The antibody Fv described here covers a surface of a bacterial transcriptional regulator formed by the end of a helix, the loop that follows it and the nearby C-terminal tail. The patch combines basic side chains and exposed backbone with a short hydrophobic stretch. All structures, and all gains, losses and unchanged outcomes, are computed estimates rather than measurements.

Target sequence: MTTAPQACERLLRPADVMRLLGIKKTKLYSCIKSGRIPEPQRLTSRSVCWPESSIKAIVEDIKTGQLVL

Starting design: VH: EVQLVESGAEVKKPGASVKVSCKASGYTFTSFLIHWVRQAPGQRLEWMGWILSVNYNRKYSQKFQDRVTITRDTSASTAYMELSSLRSEDTAIYYCAREAEYRDPSGRITVISPLGYWGQGTLVTVSS VL: QSALTQPASVSGSPGQSITISCTGTSSDVGLYDDVSWFQQHPGKAPKLMLYDVSKRPSGVSSRFSGSKSGNTASLTISGLQAEDEADYYCSSYLSSGVGVFGGGTKLTVL

Co-folded model of the target and the binder:
Amino acid sequence: MTTAPQACERLLRPADVMRLLGIKKTKLYSCIKSGRIPEPQRLTSRSVCWPESSIKAIVEDIKTGQLVL
Amino acid sequence: EVQLVESGAEVKKPGASVKVSCKASGYTFTSFLIHWVRQAPGQRLEWMGWILSVNYNRKYSQKFQDRVTITRDTSASTAYMELSSLRSEDTAIYYCAREAEYRDPSGRITVISPLGYWGQGTLVTVSS
Amino acid sequence: QSALTQPASVSGSPGQSITISCTGTSSDVGLYDDVSWFQQHPGKAPKLMLYDVSKRPSGVSSRFSGSKSGNTASLTISGLQAEDEADYYCSSYLSSGVGVFGGGTKLTVL
Repeated sequence: MTTAPQACERLLRPADVMRLLGIKKTKLYSCIKSGRIPEPQRLTSRSVCWPESSIKAIVEDIKTGQLVL
Repeated sequence: EVQLVESGAEVKKPGASVKVSCKASGYTFTSFLIHWVRQAPGQRLEWMGWILSVNYNRKYSQKFQDRVTITRDTSASTAYMELSSLRSEDTAIYYCAREAEYRDPSGRITVISPLGYWGQGTLVTVSS
Repeated sequence: QSALTQPASVSGSPGQSITISCTGTSSDVGLYDDVSWFQQHPGKAPKLMLYDVSKRPSGVSSRFSGSKSGNTASLTISGLQAEDEADYYCSSYLSSGVGVFGGGTKLTVL
């Protein structure tokens, strides 16, 4: 069996994060302020992103009842 | 029923440290922030910091960041606030507070406010 | 950190309406709807009265309402009652992720 596909960490934009978590923009910012969602990384002066693995960990905590947004 | 029960009052000398506990019950402890807020006699409320148990994320206000440590023990459902290098102006009631939530009829819950449920307060007196 | 500005005291007669203001900046009160209001009776912990500027938690009387205009949020208490006599604090999250309180307003019911 070959190793798992070598893929770069997918970077998620704000719209992707909002879609994955089922939240709107205001809630996204409050979750960042409360430490539920990590601070985004800057790609440019006008764009930010998150590693997909970071957001999927949050999804798992929600699914297991360990986190409320 | 959400309850936050804080440790008993303390008398400390200048230069000592104090550690106040906040035992939570009635909810999944990992899911909500616990905030620490103090109030000196006759004074306004001051936000000290918070902790989120599930990921151990913490934040401290700039005023306290050099002297405060907020921790938790998830297995005991307990948050702690430790303030070091105590001075007389640290005499205050120290509150823990949990976020408020909204529960819709389908059972879905969401966080709506940072300071929804409050402990009874712990008086810490610092005197020589 | 900057504090939110509230009047030191307000007063009113039973049955009247009063308004308590809470003024901040565009980075706290003005930009986001993260304003909460708390009632504190002497010797008691604060109680959450409003969140998100104008929303009431379960169990809070509809006599308590809130609004925001520009950088100023307001708490209005209608049908003033003796038990409304208390200190009232506004709060908001700062962009730094830690909250700030107003200086508090003592409400006297005459």

Numbering is sequential along each chain. Antibody residues are marked heavy or light, and unmarked residues belong to the target. Initially, heavy T30 and S31 hydrogen-bond to the tail around Q66, while heavy F32, I109 and V111 gather around V68. Heavy L33, W50, L52, N55 and N57 cover S34 to R36. Salt bridges join heavy E99 to R36 and light D34 to K33. Each candidate is compared with its parent, the best design so far.

The first candidate is heavy V111H + light Y93E. The valine lies against V68 and L69 and hydrogen-bonds through its backbone to K27 and L69, while the tyrosine grazes K33. The pair is predicted to destabilize the complex greatly. No reliable binding geometry emerges. A larger, polar histidine may suit the hydrophobic tail poorly, although its effect cannot be separated from that of the glutamate.

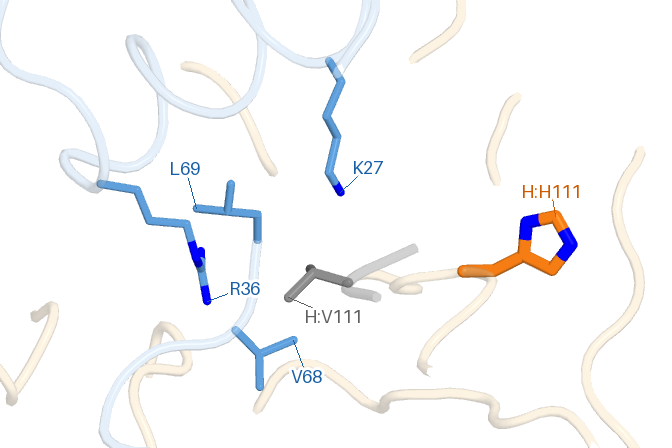
Heavy V111H is overlaid on the parent's pose near target K27, R36, V68 and L69, with the old side chain gray, the new one orange and target residues blue. Here and below, any dashes link polar atoms that lie close in one sampled model; the text counts only contacts that most of the models share.

Heavy F32N + light D34N replaces the ring that contacts V68 and the carboxylate paired with K33. This candidate comes out far behind in the prediction and cannot be placed on the target with confidence. Loss of nonpolar contact, of charge pairing or of both could be responsible.

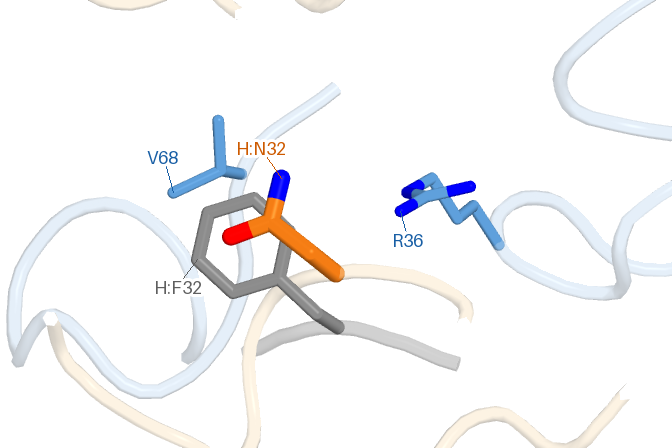
Heavy F32N is shown with target R36 and V68.

In heavy N57R + light S96T, the original asparagine hydrogen-bonds to the G35 backbone, and the serine has no persistent target contact. The candidate is predicted to bind more tightly and becomes the parent. Arginine keeps the hydrogen bond and also rests against G35 and P38. Its longer reach is the likelier source of the gain, since light T96 makes no regular contact, but neither substitution is tested alone.

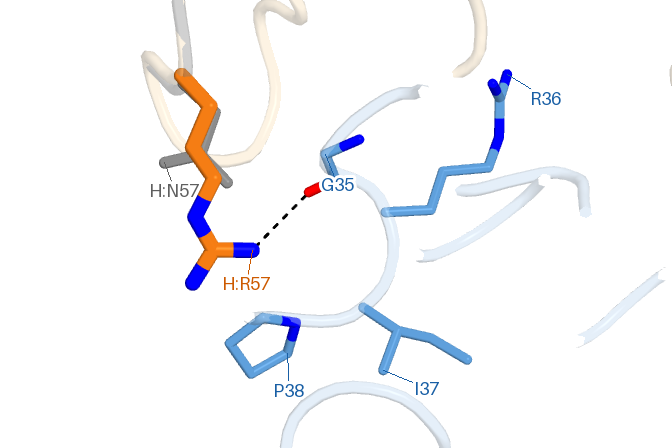
Heavy N57R is shown with target G35, R36, I37 and P38.

Heavy E99D + heavy E101S shortens the glutamate paired with R36 and replaces another that has no lasting target contact. Predicted binding is much weaker. Aspartate retains the salt bridge, but heavy S31 loses hydrogen bonds to R36 and Q66, and heavy N55 loses its bond to G35. These losses suggest that changes within CDR-H3 disturb the seating of the other heavy-chain loops.

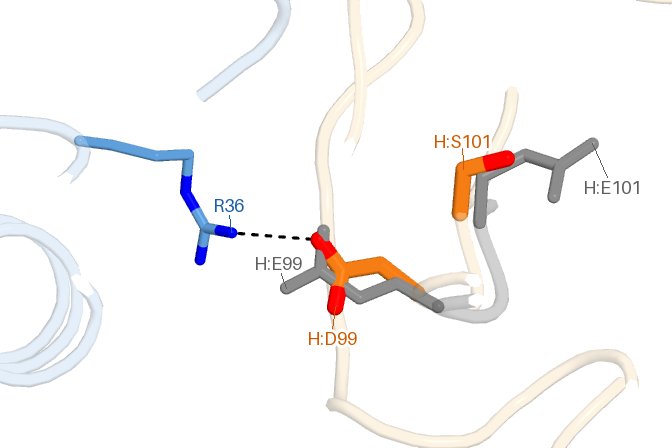
Heavy E99D + heavy E101S is shown with target R36.

Heavy F32W + heavy L33Y enlarges adjacent residues that touch V68 and S34, respectively. The prediction puts it far behind the parent, without a dependable pose. One or both larger rings may exceed the space between CDR-H1 and the target.

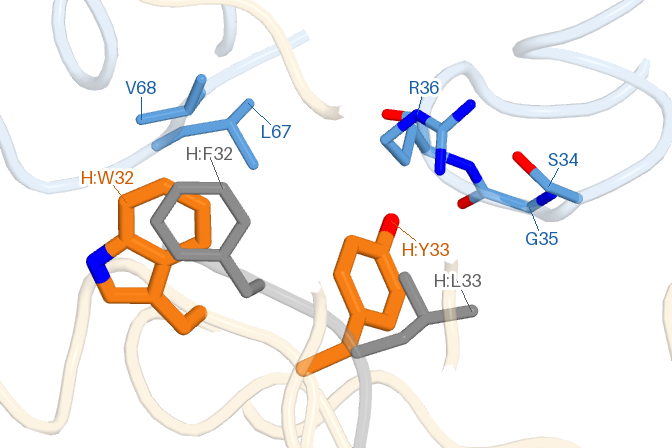
Heavy F32W + heavy L33Y is shown with target S34, G35, R36, L67 and V68.

Heavy N55D + light T96S alters a hydrogen-bond partner of the G35 backbone and restores serine where threonine makes no regular contact. Strong destabilization is predicted. Light S96 now hydrogen-bonds to K33 and E39, and some contacts form elsewhere, but heavy D55 disengages, heavy L33 and W50 leave S34, and heavy L52 leaves R36. A plausible cause is that aspartate lacks the amide with which asparagine can donate a hydrogen bond to a backbone carbonyl.

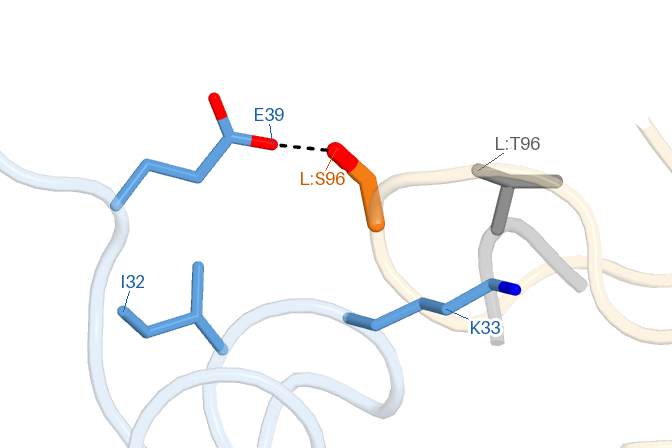
Light T96S is shown with target I32, K33 and E39.

Heavy V54D + light S95L changes a valine that sits against D61 and Q66 in the parent and a serine that skims K33. The candidate is predicted to bind far more weakly, and its placement is uncertain. A carboxylate beside D61 would be expected to repel it, though the leucine may also contribute.

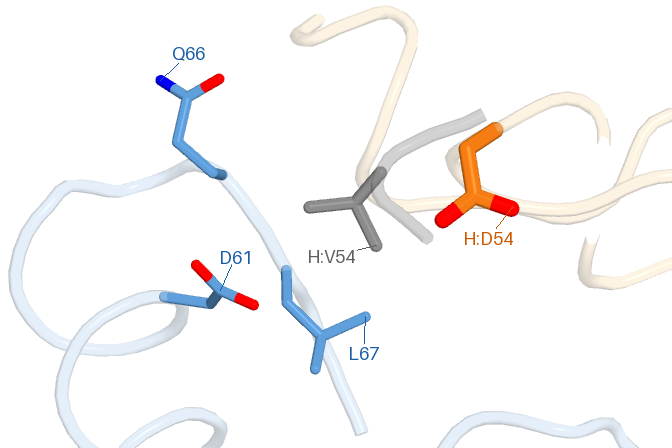
Heavy V54D is overlaid on the parent's pose near target D61, Q66 and L67.

Heavy N55R + light Y32L replaces the asparagine bonded to G35 and a tyrosine without sustained target contact. It comes out behind in the prediction. Arginine forms a salt bridge with D61, and heavy S31 gains a backbone bond to Q66. However, heavy V54 loses contact with D61 and Q66, and heavy T30 loses a hydrogen bond to Q66. The new charge pair apparently does not repay the interactions it displaces.

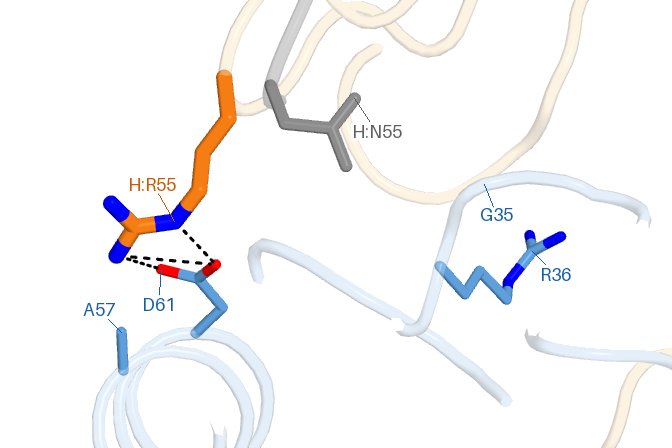
Heavy N55R is shown with target G35, R36, A57 and D61.

Heavy T30I + heavy L52I involves a threonine that hydrogen-bonds to Q66 and a leucine lying against R36 and L67. The pair is predicted to destabilize the complex severely, leaving no well-defined pose. Isoleucine lacks the threonine hydroxyl and branches closer to the backbone than leucine, so either hydrogen bonding or fit could suffer.

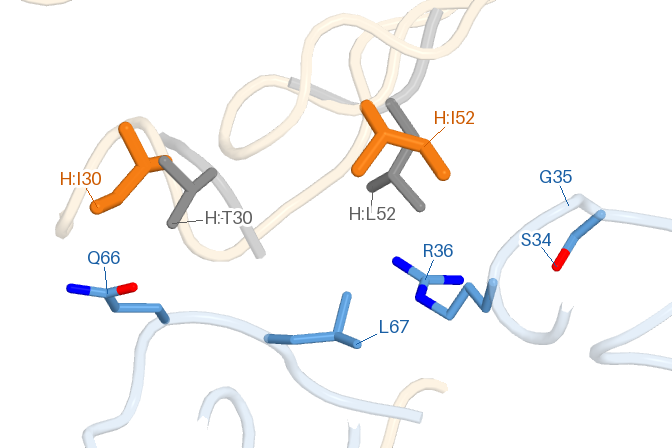
Heavy T30I + heavy L52I is shown with target S34, G35, R36, Q66 and L67.

In heavy S31G + light G99L, the original serine hydrogen-bonds to R36 and the backbone from G65 to L67, and touches L67 and V68. The light-chain glycine has no consistent contact. This candidate comes out ahead in the prediction, and both substitutions join the parent. Heavy G31 keeps the backbone bond to R36 and pairs its main chain with those of Q66 and V68. Removing the side chain may let the loop settle closer to the tail. Light L99 does not engage the target steadily, but an indirect contribution remains possible.

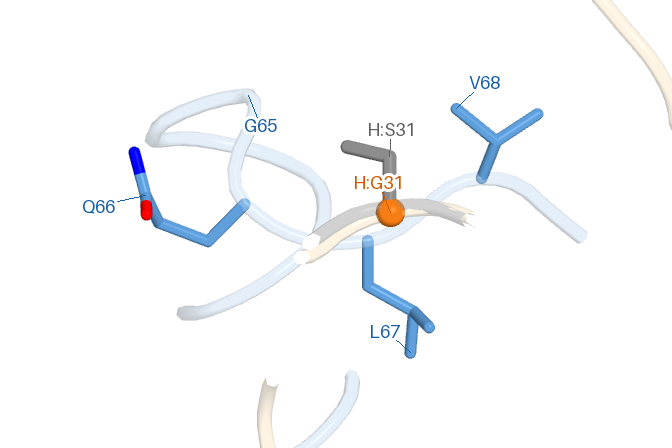
Heavy S31G is shown with target G65, Q66, L67 and V68.

Heavy E99D + heavy P105S shortens the salt-bridge partner of R36 and replaces a proline with no regular contact. Predicted binding is essentially unchanged, and the parent is retained. Aspartate only brushes R36, and heavy L33, W50 and L52 lose contacts with S34 or R36. New contacts from light Y93 to S34 and from light T96 to K33 and E39 may compensate.

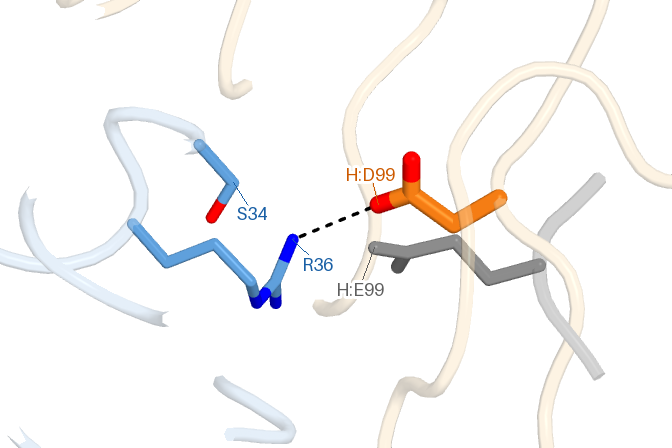
Heavy E99D is shown with target S34 and R36.

Heavy E99D + heavy E101S recurs on the current parent, where the first glutamate pairs with R36 and the second still lacks a lasting contact. It falls far behind in the prediction. The salt bridge survives, but the antibody shifts, losing the bonds from heavy G31 to R36 and heavy N55 to G35. Because heavy E99D is tolerated alongside heavy P105S, suspicion falls on heavy E101S, alone or in this combination. Heavy E101 may support the loop's conformation, although its contacts offer no explanation.

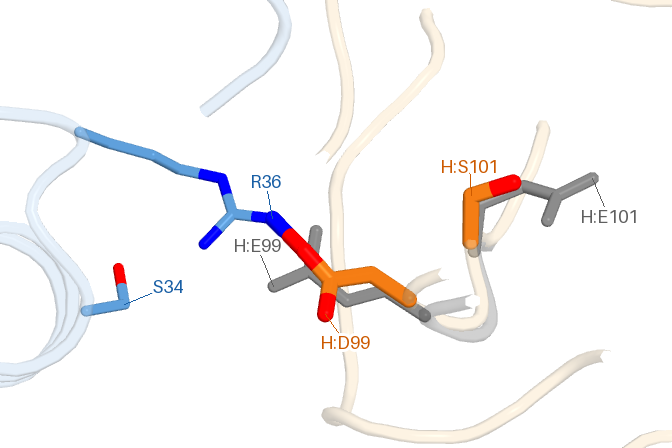
Heavy E99D + heavy E101S is shown with target S34 and R36.

Heavy V111Q + light Y93E replaces the valine contacting K27, V68 and L69 and a tyrosine that now rests on K33 and bonds to it through its backbone. Much weaker binding is predicted, with no trustworthy pose. Glutamine, like histidine, may be too polar for the tail, but both candidates contain light Y93E, which could equally account for the losses.

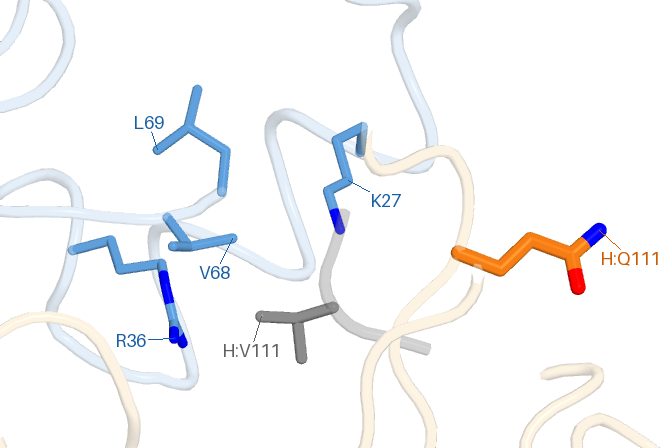
Heavy V111Q is overlaid on the parent's pose near target K27, R36, V68 and L69.

Heavy F32L + heavy L52R changes the ring on V68 and the leucine against R36 and L67. The substitutions are predicted to destabilize the complex markedly. Heavy L32 still reaches V68, while heavy R52 keeps only L67. The antibody moves, gaining light-chain contacts with K33, S34 and E39 but losing hydrogen bonds from heavy T30 and G31 to Q66. Bulk and positive charge beside R36 may drive this movement.

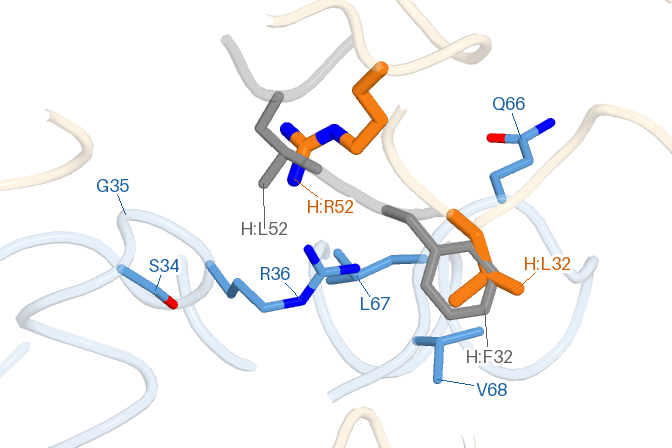
Heavy F32L + heavy L52R is shown with target S34 to R36 and Q66 to V68.

Heavy V54P + light Y93L alters the valine against D61 and Q66 and the tyrosine on K33. The candidate trails the parent by a wide margin in the prediction. Leucine preserves the K33 interactions and adds S34, whereas proline only skims D61, Q66 and L67. Heavy N55 loses its G35 bond, heavy R57 its G35 packing and heavy L33 its S34 contact, suggesting that proline distorts CDR-H2.

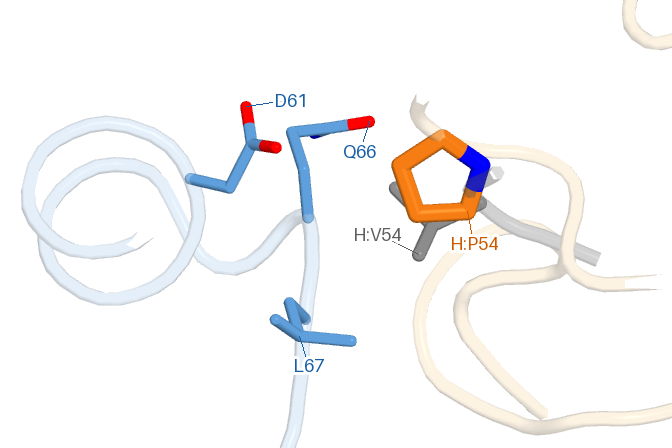
Heavy V54P is shown with target D61, Q66 and L67.

Heavy N55D + light S95I changes the asparagine bonded to G35 and a serine in marginal contact with K33. It is predicted to bind more weakly. Isoleucine remains marginal, aspartate again disengages, and heavy V54 loses Q66. Every substitution tried at heavy position 55 gives up the G35 bond and accompanies a loss, which supports a role for the short, neutral amide.

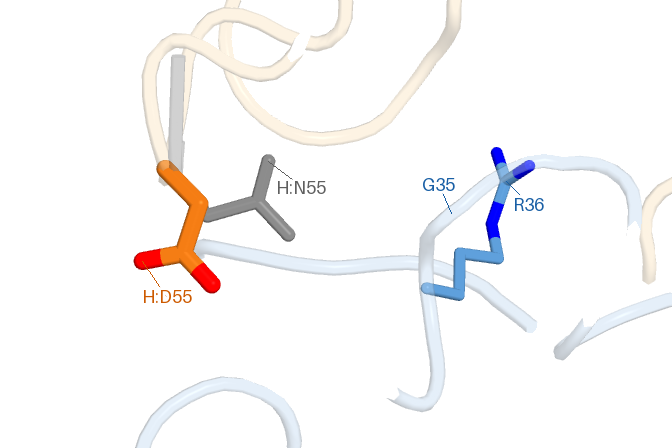
Heavy N55D is shown with target G35 and R36.

The best design overall carries heavy S31G + heavy N57R + light S96T + light G99L. It is predicted to bind more tightly than the starting design, and its interface is modelled with confidence.

Final design: VH: EVQLVESGAEVKKPGASVKVSCKASGYTFTGFLIHWVRQAPGQRLEWMGWILSVNYRRKYSQKFQDRVTITRDTSASTAYMELSSLRSEDTAIYYCAREAEYRDPSGRITVISPLGYWGQGTLVTVSS VL: QSALTQPASVSGSPGQSITISCTGTSSDVGLYDDVSWFQQHPGKAPKLMLYDVSKRPSGVSSRFSGSKSGNTASLTISGLQAEDEADYYCSSYLSTGVLVFGGGTKLTVL

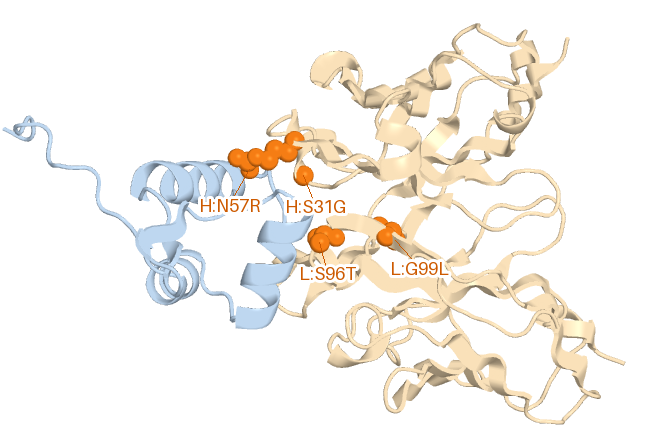
The final complex is shown with the target pale blue, the antibody pale orange and the side chains that differ from the start as orange spheres.

Against this target, the predictions favor a binder that holds both the S34 to P38 segment and the Q66 to L69 tail, chiefly through its heavy chain. Because substitutions come in pairs, preferences at single positions remain inferences. Along the tail, the favored arrangement has a hydroxyl at heavy 30, glycine at heavy 31 for backbone pairing, and hydrophobic heavy F32, I109 and V111 around V68. Toward the loop, it has leucines at heavy 33 and 52, asparagine at heavy 55 for G35, and arginine at heavy 57 reaching P38. Heavy V54 supplies a small nonpolar contact with D61 and Q66. Acidic heavy E99 and light D34 complement R36 and K33, although the R36 salt bridge appears dispensable in one candidate, and light Y93 also contacts K33.

The predictions argue against like charges beside D61 or R36, larger rings at heavy 32 and 33 together, proline at heavy 54, and polar replacements around V68. They also favor keeping heavy E101 despite its lack of steady target contact. New contacts tend not to help when they cost the existing hydrogen bonds to G35 and Q66.